# Nanobody variants against MacpA

Target, MacpA: MNPERRNMYMEEIYTFVVSTLASSCKVQPGDIEPTTNLFADLGIDSVDFLDAVFCIEKHYDIRIPVGQWMSAVNEGNAAMTDYFVMEHFVAQIAARAAASA

Starting nanobody: QVQLQESGGGLVQAGGSLRLSCTTSGRTSRILLLSWFRQAPGEEREFVGAILPVNDDTYYADSVKGRFTISRDNAKNTFYLQMNSLKTEDTAVYYCAALDPGRYYSGTGFYGYWGQGTQVTVSS

Backbone model:
Amino acid sequence: MNPERRNMYMEEIYTFVVSTLASSCKVQPGDIEPTTNLFADLGIDSVDFLDAVFCIEKHYDIRIPVGQWMSAVNEGNAAMTDYFVMEHFVAQIAARAAASA
Amino acid sequence: QVQLQESGGGLVQAGGSLRLSCTTSGRTSRILLLSWFRQAPGEEREFVGAILPVNDDTYYADSVKGRFTISRDNAKNTFYLQMNSLKTEDTAVYYCAALDPGRYYSGTGFYGYWGQGTQVTVSS
């Protein structure tokens, strides 16, 4: 089997997340790249980010436990980049969306 | 770029157990998600579970939760699907897949990589 489209939802999820972040966080879609750190590179307002998260959660019928992620970072058990670099953030969403389907 | 090879499939009686392996090679340092999928004859490919290399978080489809476990051995570049309490409806070809954002941060999108599949048959 030769999987040309085996990554059957990642591109769609990436595009939706870019659109949602751009809309909710008032940033240009072109400023968001896979290696972008959402807070350090874009300076996104945390309230606006949580609004984006809520939209994503509703769209995919999933829960994104940002509070748990921040607690792990604050406790020294994780790095901010584990969760809030765009490609890592999208992978978290993709895994949860696939599990919920 | 990334090559995946499944092994460990076979015939097992319902209620039994089987462990599948997926060995990864090539440019594995950029893999964002390692997943198992399955496809039964005449059906669409179904997500089984995933593990995120960044923190080893795991995710499972509802149909396999509590019965299947995914783990990883980084020294061997291998991840596993431990299947317990197997049911006849678990009969399928099982595929491992790797999600690699290789091209999409350059504006061209990205591609997944897939193994060739391994047959699991659960007899009643």

All structures and all verdicts on binding here are computed, not measured.

## 1. D57Y/F110E

Problem: Is D57Y/F110E predicted to be a help, a hindrance or neither for binding?

Solution: A hindrance. Beforehand, the binder's D57 (CDR2) grazes target Q92, and F110 (CDR3) rests against target N7 and M10. The candidate cannot be placed reliably, and neither swap can be blamed alone.

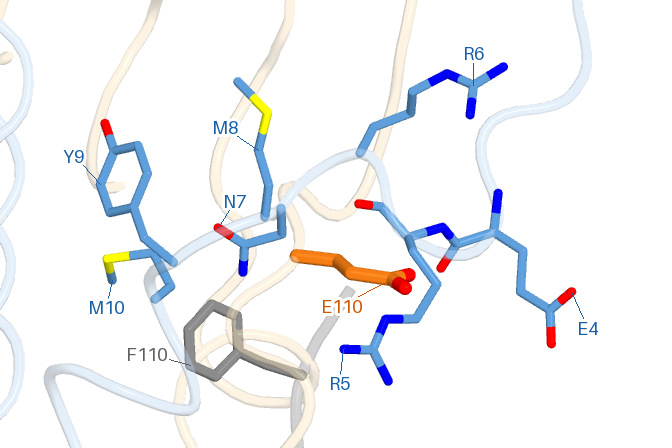
F110E overlaid on the earlier pose, with the old side chain gray, the new one orange and target residues, including N7 and M10, blue. Dashes in these pictures mark polar contacts in a single prediction; a bond that most other predictions lack is treated as absent in the text.

## 2. L52S

Problem: Is L52S a stronger or weaker predicted binder than the working design, still the starting nanobody?

Solution: A weaker one. L52 in CDR2 lies against target helix residues A91 and Q92. With serine, no dependable pose emerges, perhaps because a small polar group cannot replace leucine's nonpolar bulk.

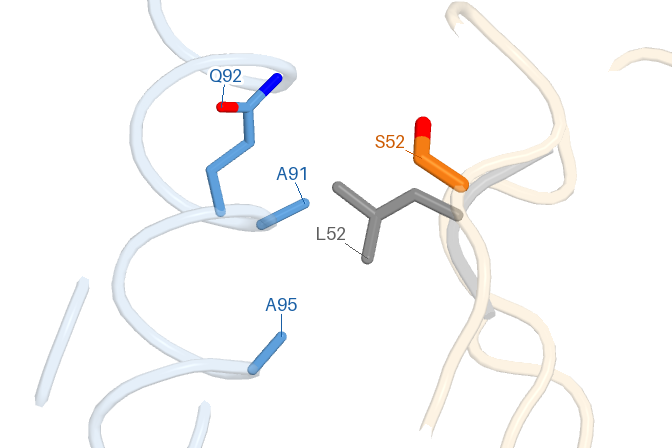
L52S beside target A91, Q92 and A95.

## 3. N55F

Problem: What does N55F do to predicted binding?

Solution: It stays about the same, so N55 remains. This CDR2 asparagine only brushes target Y83 and Q92, whereas phenylalanine meets target A78, D82 and Y83. Packing grows elsewhere too, but binder Y59 loses its hydrogen bond to target Q92, possibly cancelling the gains.

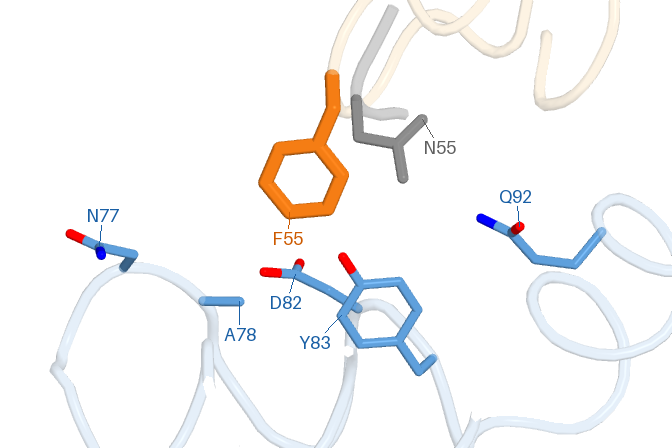
N55F beside target A78, D82, Y83 and Q92.

## 4. L33R

Problem: Should we expect L33R to help binding, hinder it or neither?

Solution: Hinder it. L33 in CDR1 just reaches target A95, and the arginine candidate has no trustworthy pose. A long, charged side chain may fit poorly beside this alanine-rich stretch of helix.

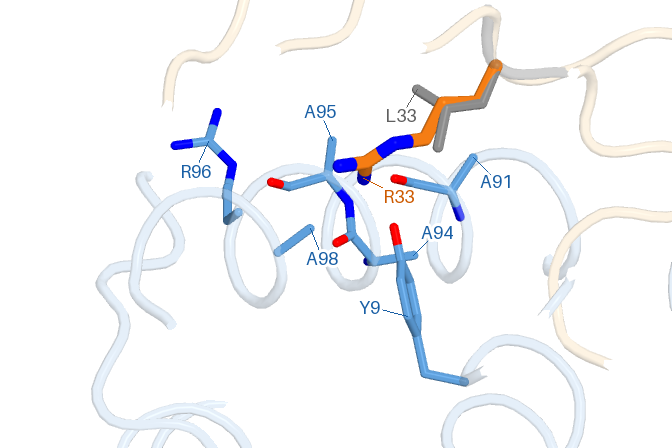
L33R overlaid on the earlier pose, near target A91, A94 and A95.

## 5. Y105L

Problem: Does Y105L make a stronger or weaker predicted binder than the working design?

Solution: Neither; it is about equivalent and is not kept. Y105 in CDR3 has no consistent partner, while leucine reaches target Y14 and P34. Added contacts need not bring an advantage.

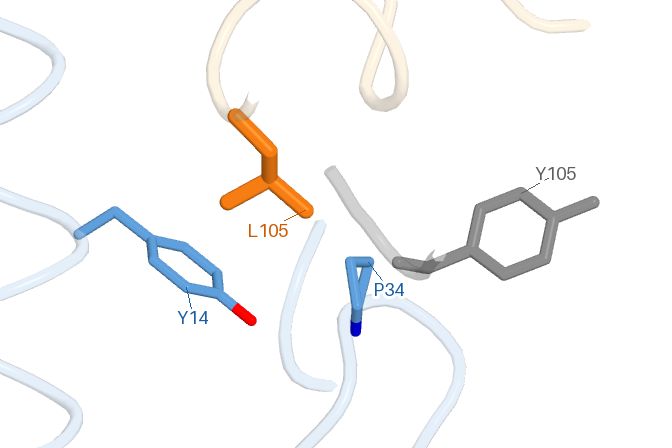
Y105L near target Y14 and P34, with the old binder overlaid on the new pose.

## 6. L33W/D57E

Problem: What consequence does L33W/D57E have for modelled binding?

Solution: It weakens. Binder L33 and D57 originally skim target A95 and Q92, respectively. Both swaps add bulk and might crowd the helix, but the candidate's placement is uncertain and their effects cannot be separated.

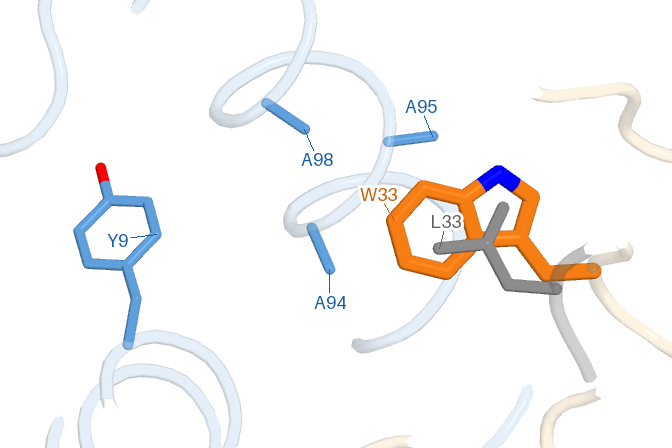
L33W beside target Y9, A94, A95 and A98.

## 7. Y59D

Problem: What is your verdict on Y59D for predicted binding: help, hindrance or neither?

Solution: A hindrance. Y59 in CDR2 hydrogen-bonds to target Q92 and R96 and leans on A95 and R96. Aspartate gives no reliable pose. Although its charge could suit arginine, it probably lacks tyrosine's reach and packing surface.

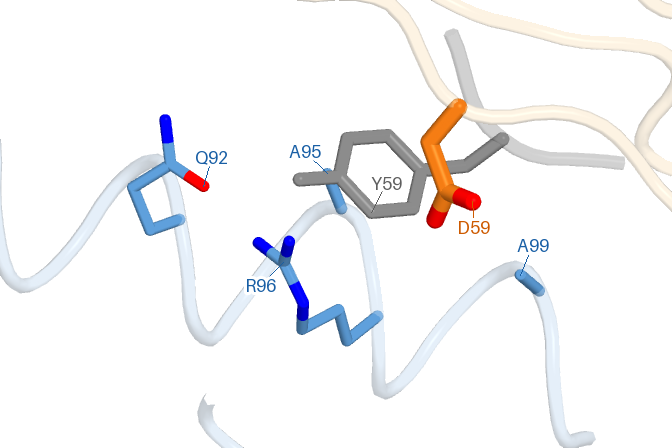
Y59D beside target Q92, A95 and R96.

## 8. L33F/Y105R

Problem: Which better describes L33F/Y105R: stronger or weaker predicted binding than the working design?

Solution: Weaker. Binder L33 has only a glancing contact with target A95, and binder Y105 nothing steady. The candidate cannot be positioned with confidence, so contacts leave this loss unexplained.

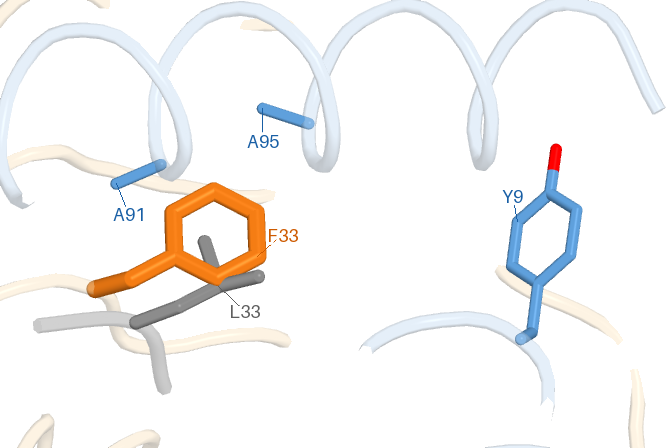
L33F beside target Y9, A91 and A95.

## 9. V54R/L99D

Problem: How does V54R/L99D affect computed binding?

Solution: It weakens. V54 (CDR2) sits against target D82, and L99 (CDR3) against target M10. No convincing pose follows. Burying aspartate beside methionine could be costly, though either swap may be responsible.

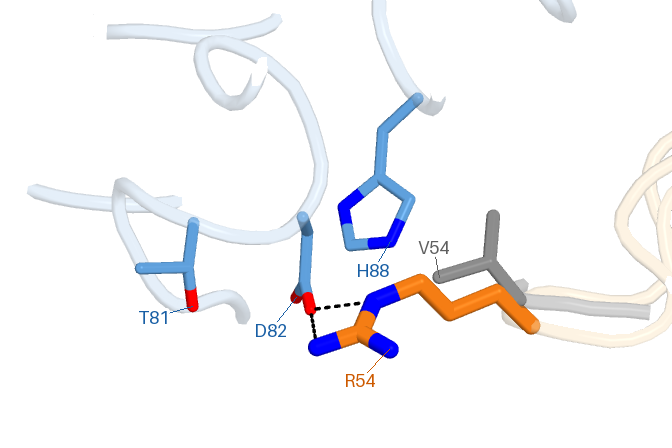
V54R beside target T81, D82 and H88.

## 10. Y104V

Problem: Is Y104V a help, a hindrance or neither for predicted binding?

Solution: A help, and this becomes the working design. Y104 in CDR3 touches target Y14 and P34; valine keeps only Y14, and the pose shifts. The smaller side chain may let the binder settle more favorably.

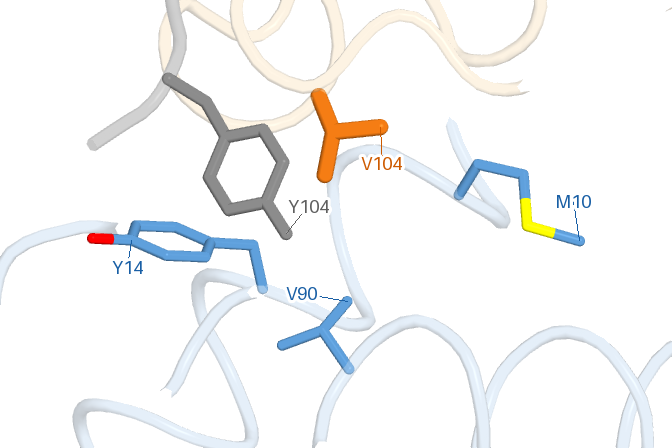
Y104V near target M10, Y14 and V90, with the old binder overlaid on the new pose.

## 11. L99F/F110G

Problem: Is L99F/F110G expected to bind more strongly or more weakly than the working design?

Solution: More strongly, and both swaps are kept. In the shifted pose, binder L99 merely grazes target A91, whereas F99 nestles against M10, V90 and A91. Glycine gives up F110's contacts with target M10 and A94, while binder Y111 gains M10. Moving aromatic bulk within CDR3 may cover this nonpolar patch better, but neither swap earns separate credit.

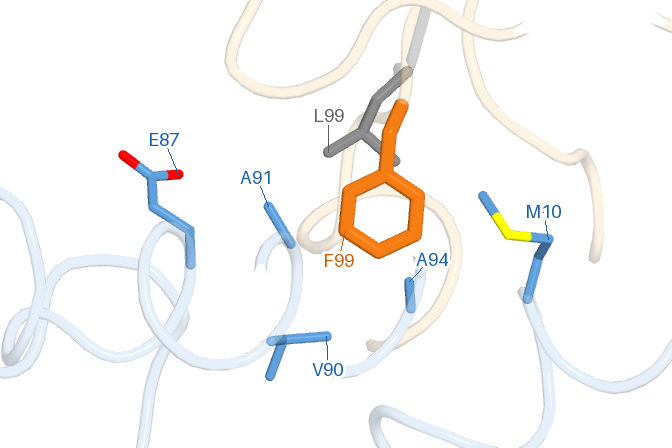
L99F beside target M10, V90 and A91.

## 12. L32T

Problem: What consequence does L32T have for predicted binding?

Solution: It strengthens, and T32 joins the working design. Leucine at this CDR1 position contacts target E87 and H88; threonine retains E87. Nearby packing rearranges: binder L33 trades target A95 for M10, V54 reaches target H88, and D57 hydrogen-bonds to target Q92. A smaller, polar neighbor may suit the glutamate and permit these adjustments.

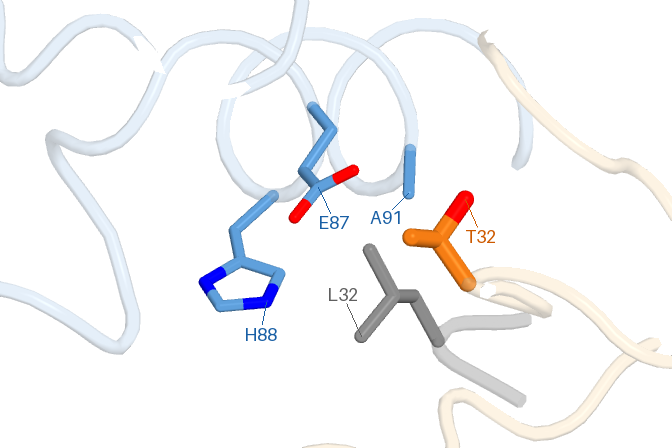
L32T beside target E87, H88 and A91.

## 13. N55G

Problem: Would you call N55G a help, a hindrance or neither for modelled binding?

Solution: A large hindrance. Binder N55 scarcely meets target Y83 and Q92, yet glycine leaves no credible pose. Contacts do not explain this. Since phenylalanine is tolerated in candidate 3, glycine's flexibility may be unsettling CDR2.

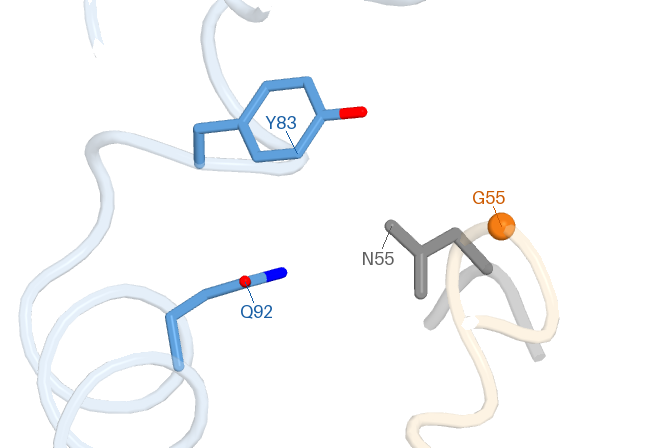
N55G beside target Y83 and Q92.

## 14. P101K

Problem: Is P101K a stronger or weaker predicted binder than the working design?

Solution: A far weaker one. P101 in CDR3 rests on target E87. Lysine keeps that contact and adds a salt bridge, but binder R30 loses its own bridge to E87. Lysine may simply displace an existing partner while adding awkward length.

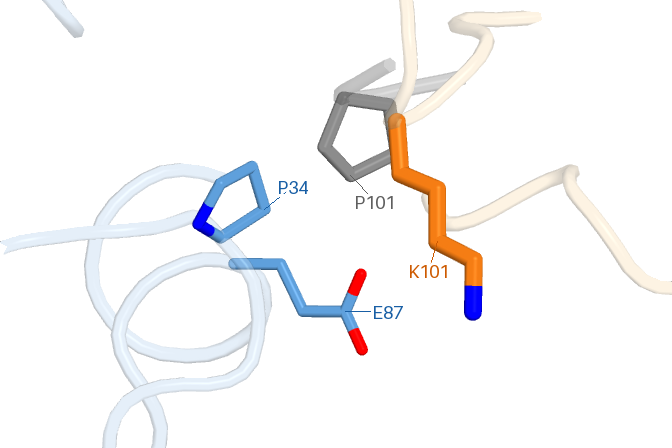
P101K beside target P34 and E87.

## 15. F99D

Problem: What does F99D do to computed binding?

Solution: It weakens greatly. Binder F99 covers target M10, and with aspartate the complex cannot be modelled reliably. Methionine's nonpolar surface probably prefers a ring to a charge that needs water around it.

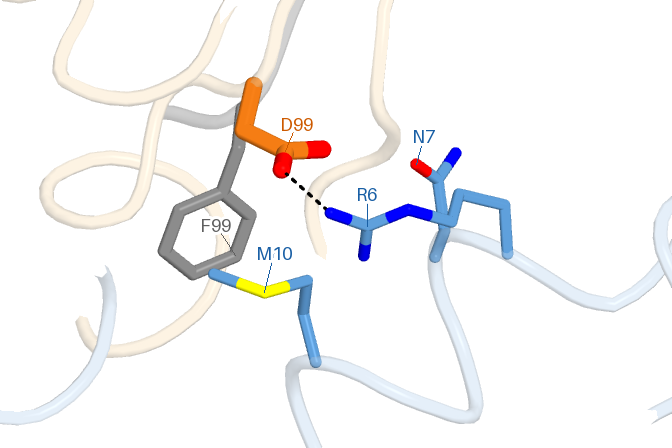
F99D beside target R6, N7 and M10.

## 16. P101A/V104R

Problem: Is P101A/V104R predicted to help binding, hinder it or neither?

Solution: It helps greatly, and both swaps carry forward. Binder position 101 moves from target E87 to V90 and A91, plausible partners for alanine's methyl group. Position 104 exchanges target E11 and Y14 for P34. The gain belongs to the pair, and comes despite binder D100 approaching the similarly charged target E87.

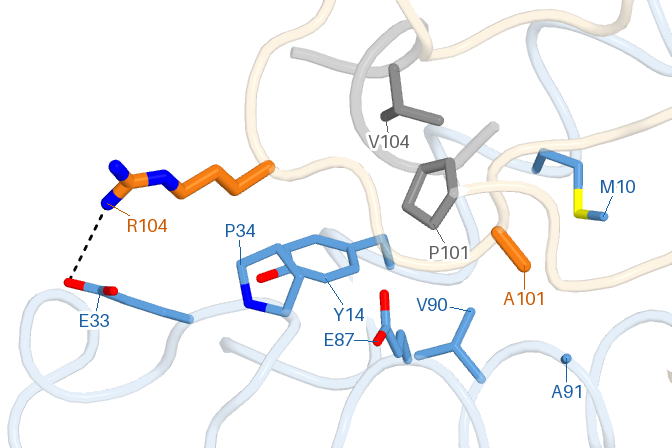
P101A/V104R near target P34, E87, V90 and A91, with the old binder overlaid on the new pose.

## 17. T32L

Problem: Does T32L give stronger or weaker predicted binding than the working design?

Solution: Far weaker, so T32 stays. Both side chains touch target E87, but with leucine, binder A101 loses target V90 and A91. As candidate 12 also suggests, bulk here may disturb how the other loops sit.

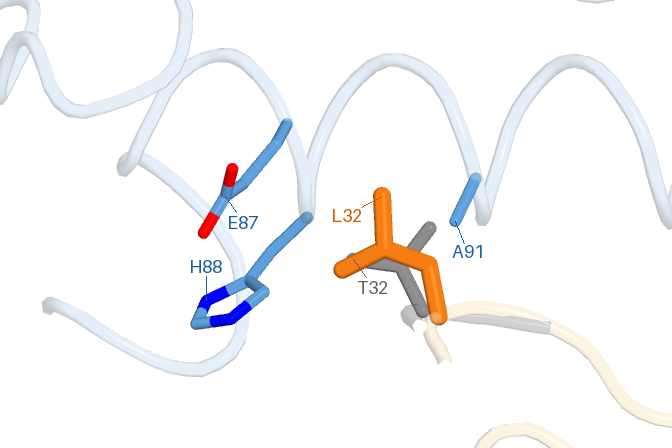
T32L beside target E87, H88 and A91.

## 18. R104L

Problem: What consequence does R104L have for modelled binding?

Solution: Essentially none, so R104 stays. Leucine keeps arginine's contact with target P34 and adds Y14, while binder A101 moves from target V90 and A91 to E87. Positive charge therefore seems unnecessary at position 104.

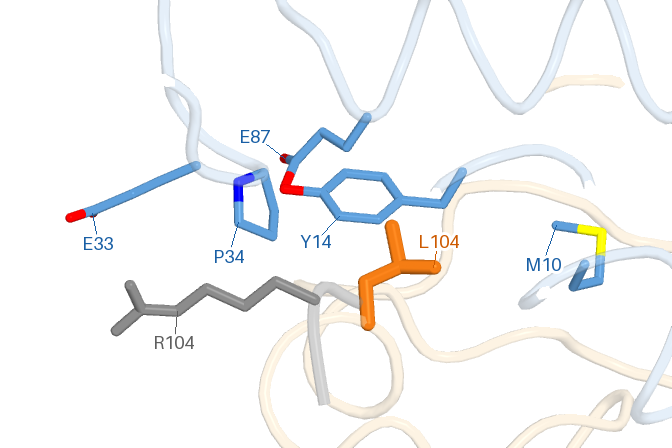
R104L beside target Y14, P34 and E87.

## The resulting design

Candidate 16 is the best overall. It carries L32T/L99F/P101A/Y104R/F110G and is predicted to bind far better than the start, with a confidently modelled interface.

Final nanobody: QVQLQESGGGLVQAGGSLRLSCTTSGRTSRITLLSWFRQAPGEEREFVGAILPVNDDTYYADSVKGRFTISRDNAKNTFYLQMNSLKTEDTAVYYCAAFDAGRRYSGTGGYGYWGQGTQVTVSS

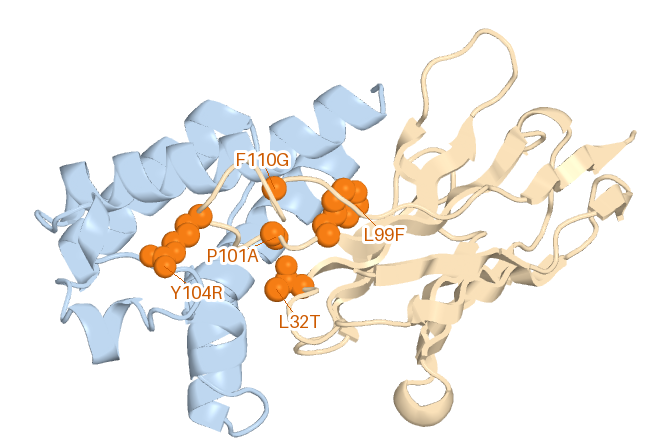
The whole final complex, with the target pale blue, the binder pale orange and side chains that differ from the start as orange spheres.

## What MacpA wants from a binder

The predictions favor nonpolar cover for target M10, V90 and A91, supplied by binder L33, aromatic F99 and small A101. The last two arrive alongside G110 and R104, respectively, so their individual gains are uncertain. Beside target E87, binder position 32 does better with compact threonine than with leucine.

Further along that helix, the favored binder keeps hydrophobic L52 against target A91 and Q92, and Y59 hydrogen-bonded to target Q92 and R96. Binder D57 also bonds to Q92, and framework F47, never varied, covers target A98 and A99. Binder position 104, beside target P34, accepts arginine or leucine.

The predictions disfavor aspartate at binder positions 59 and 99, serine at 52, arginine at 33, glycine at 55 and lysine at 101. Aromatics at 33 are also suspect, though they appear only in paired swaps.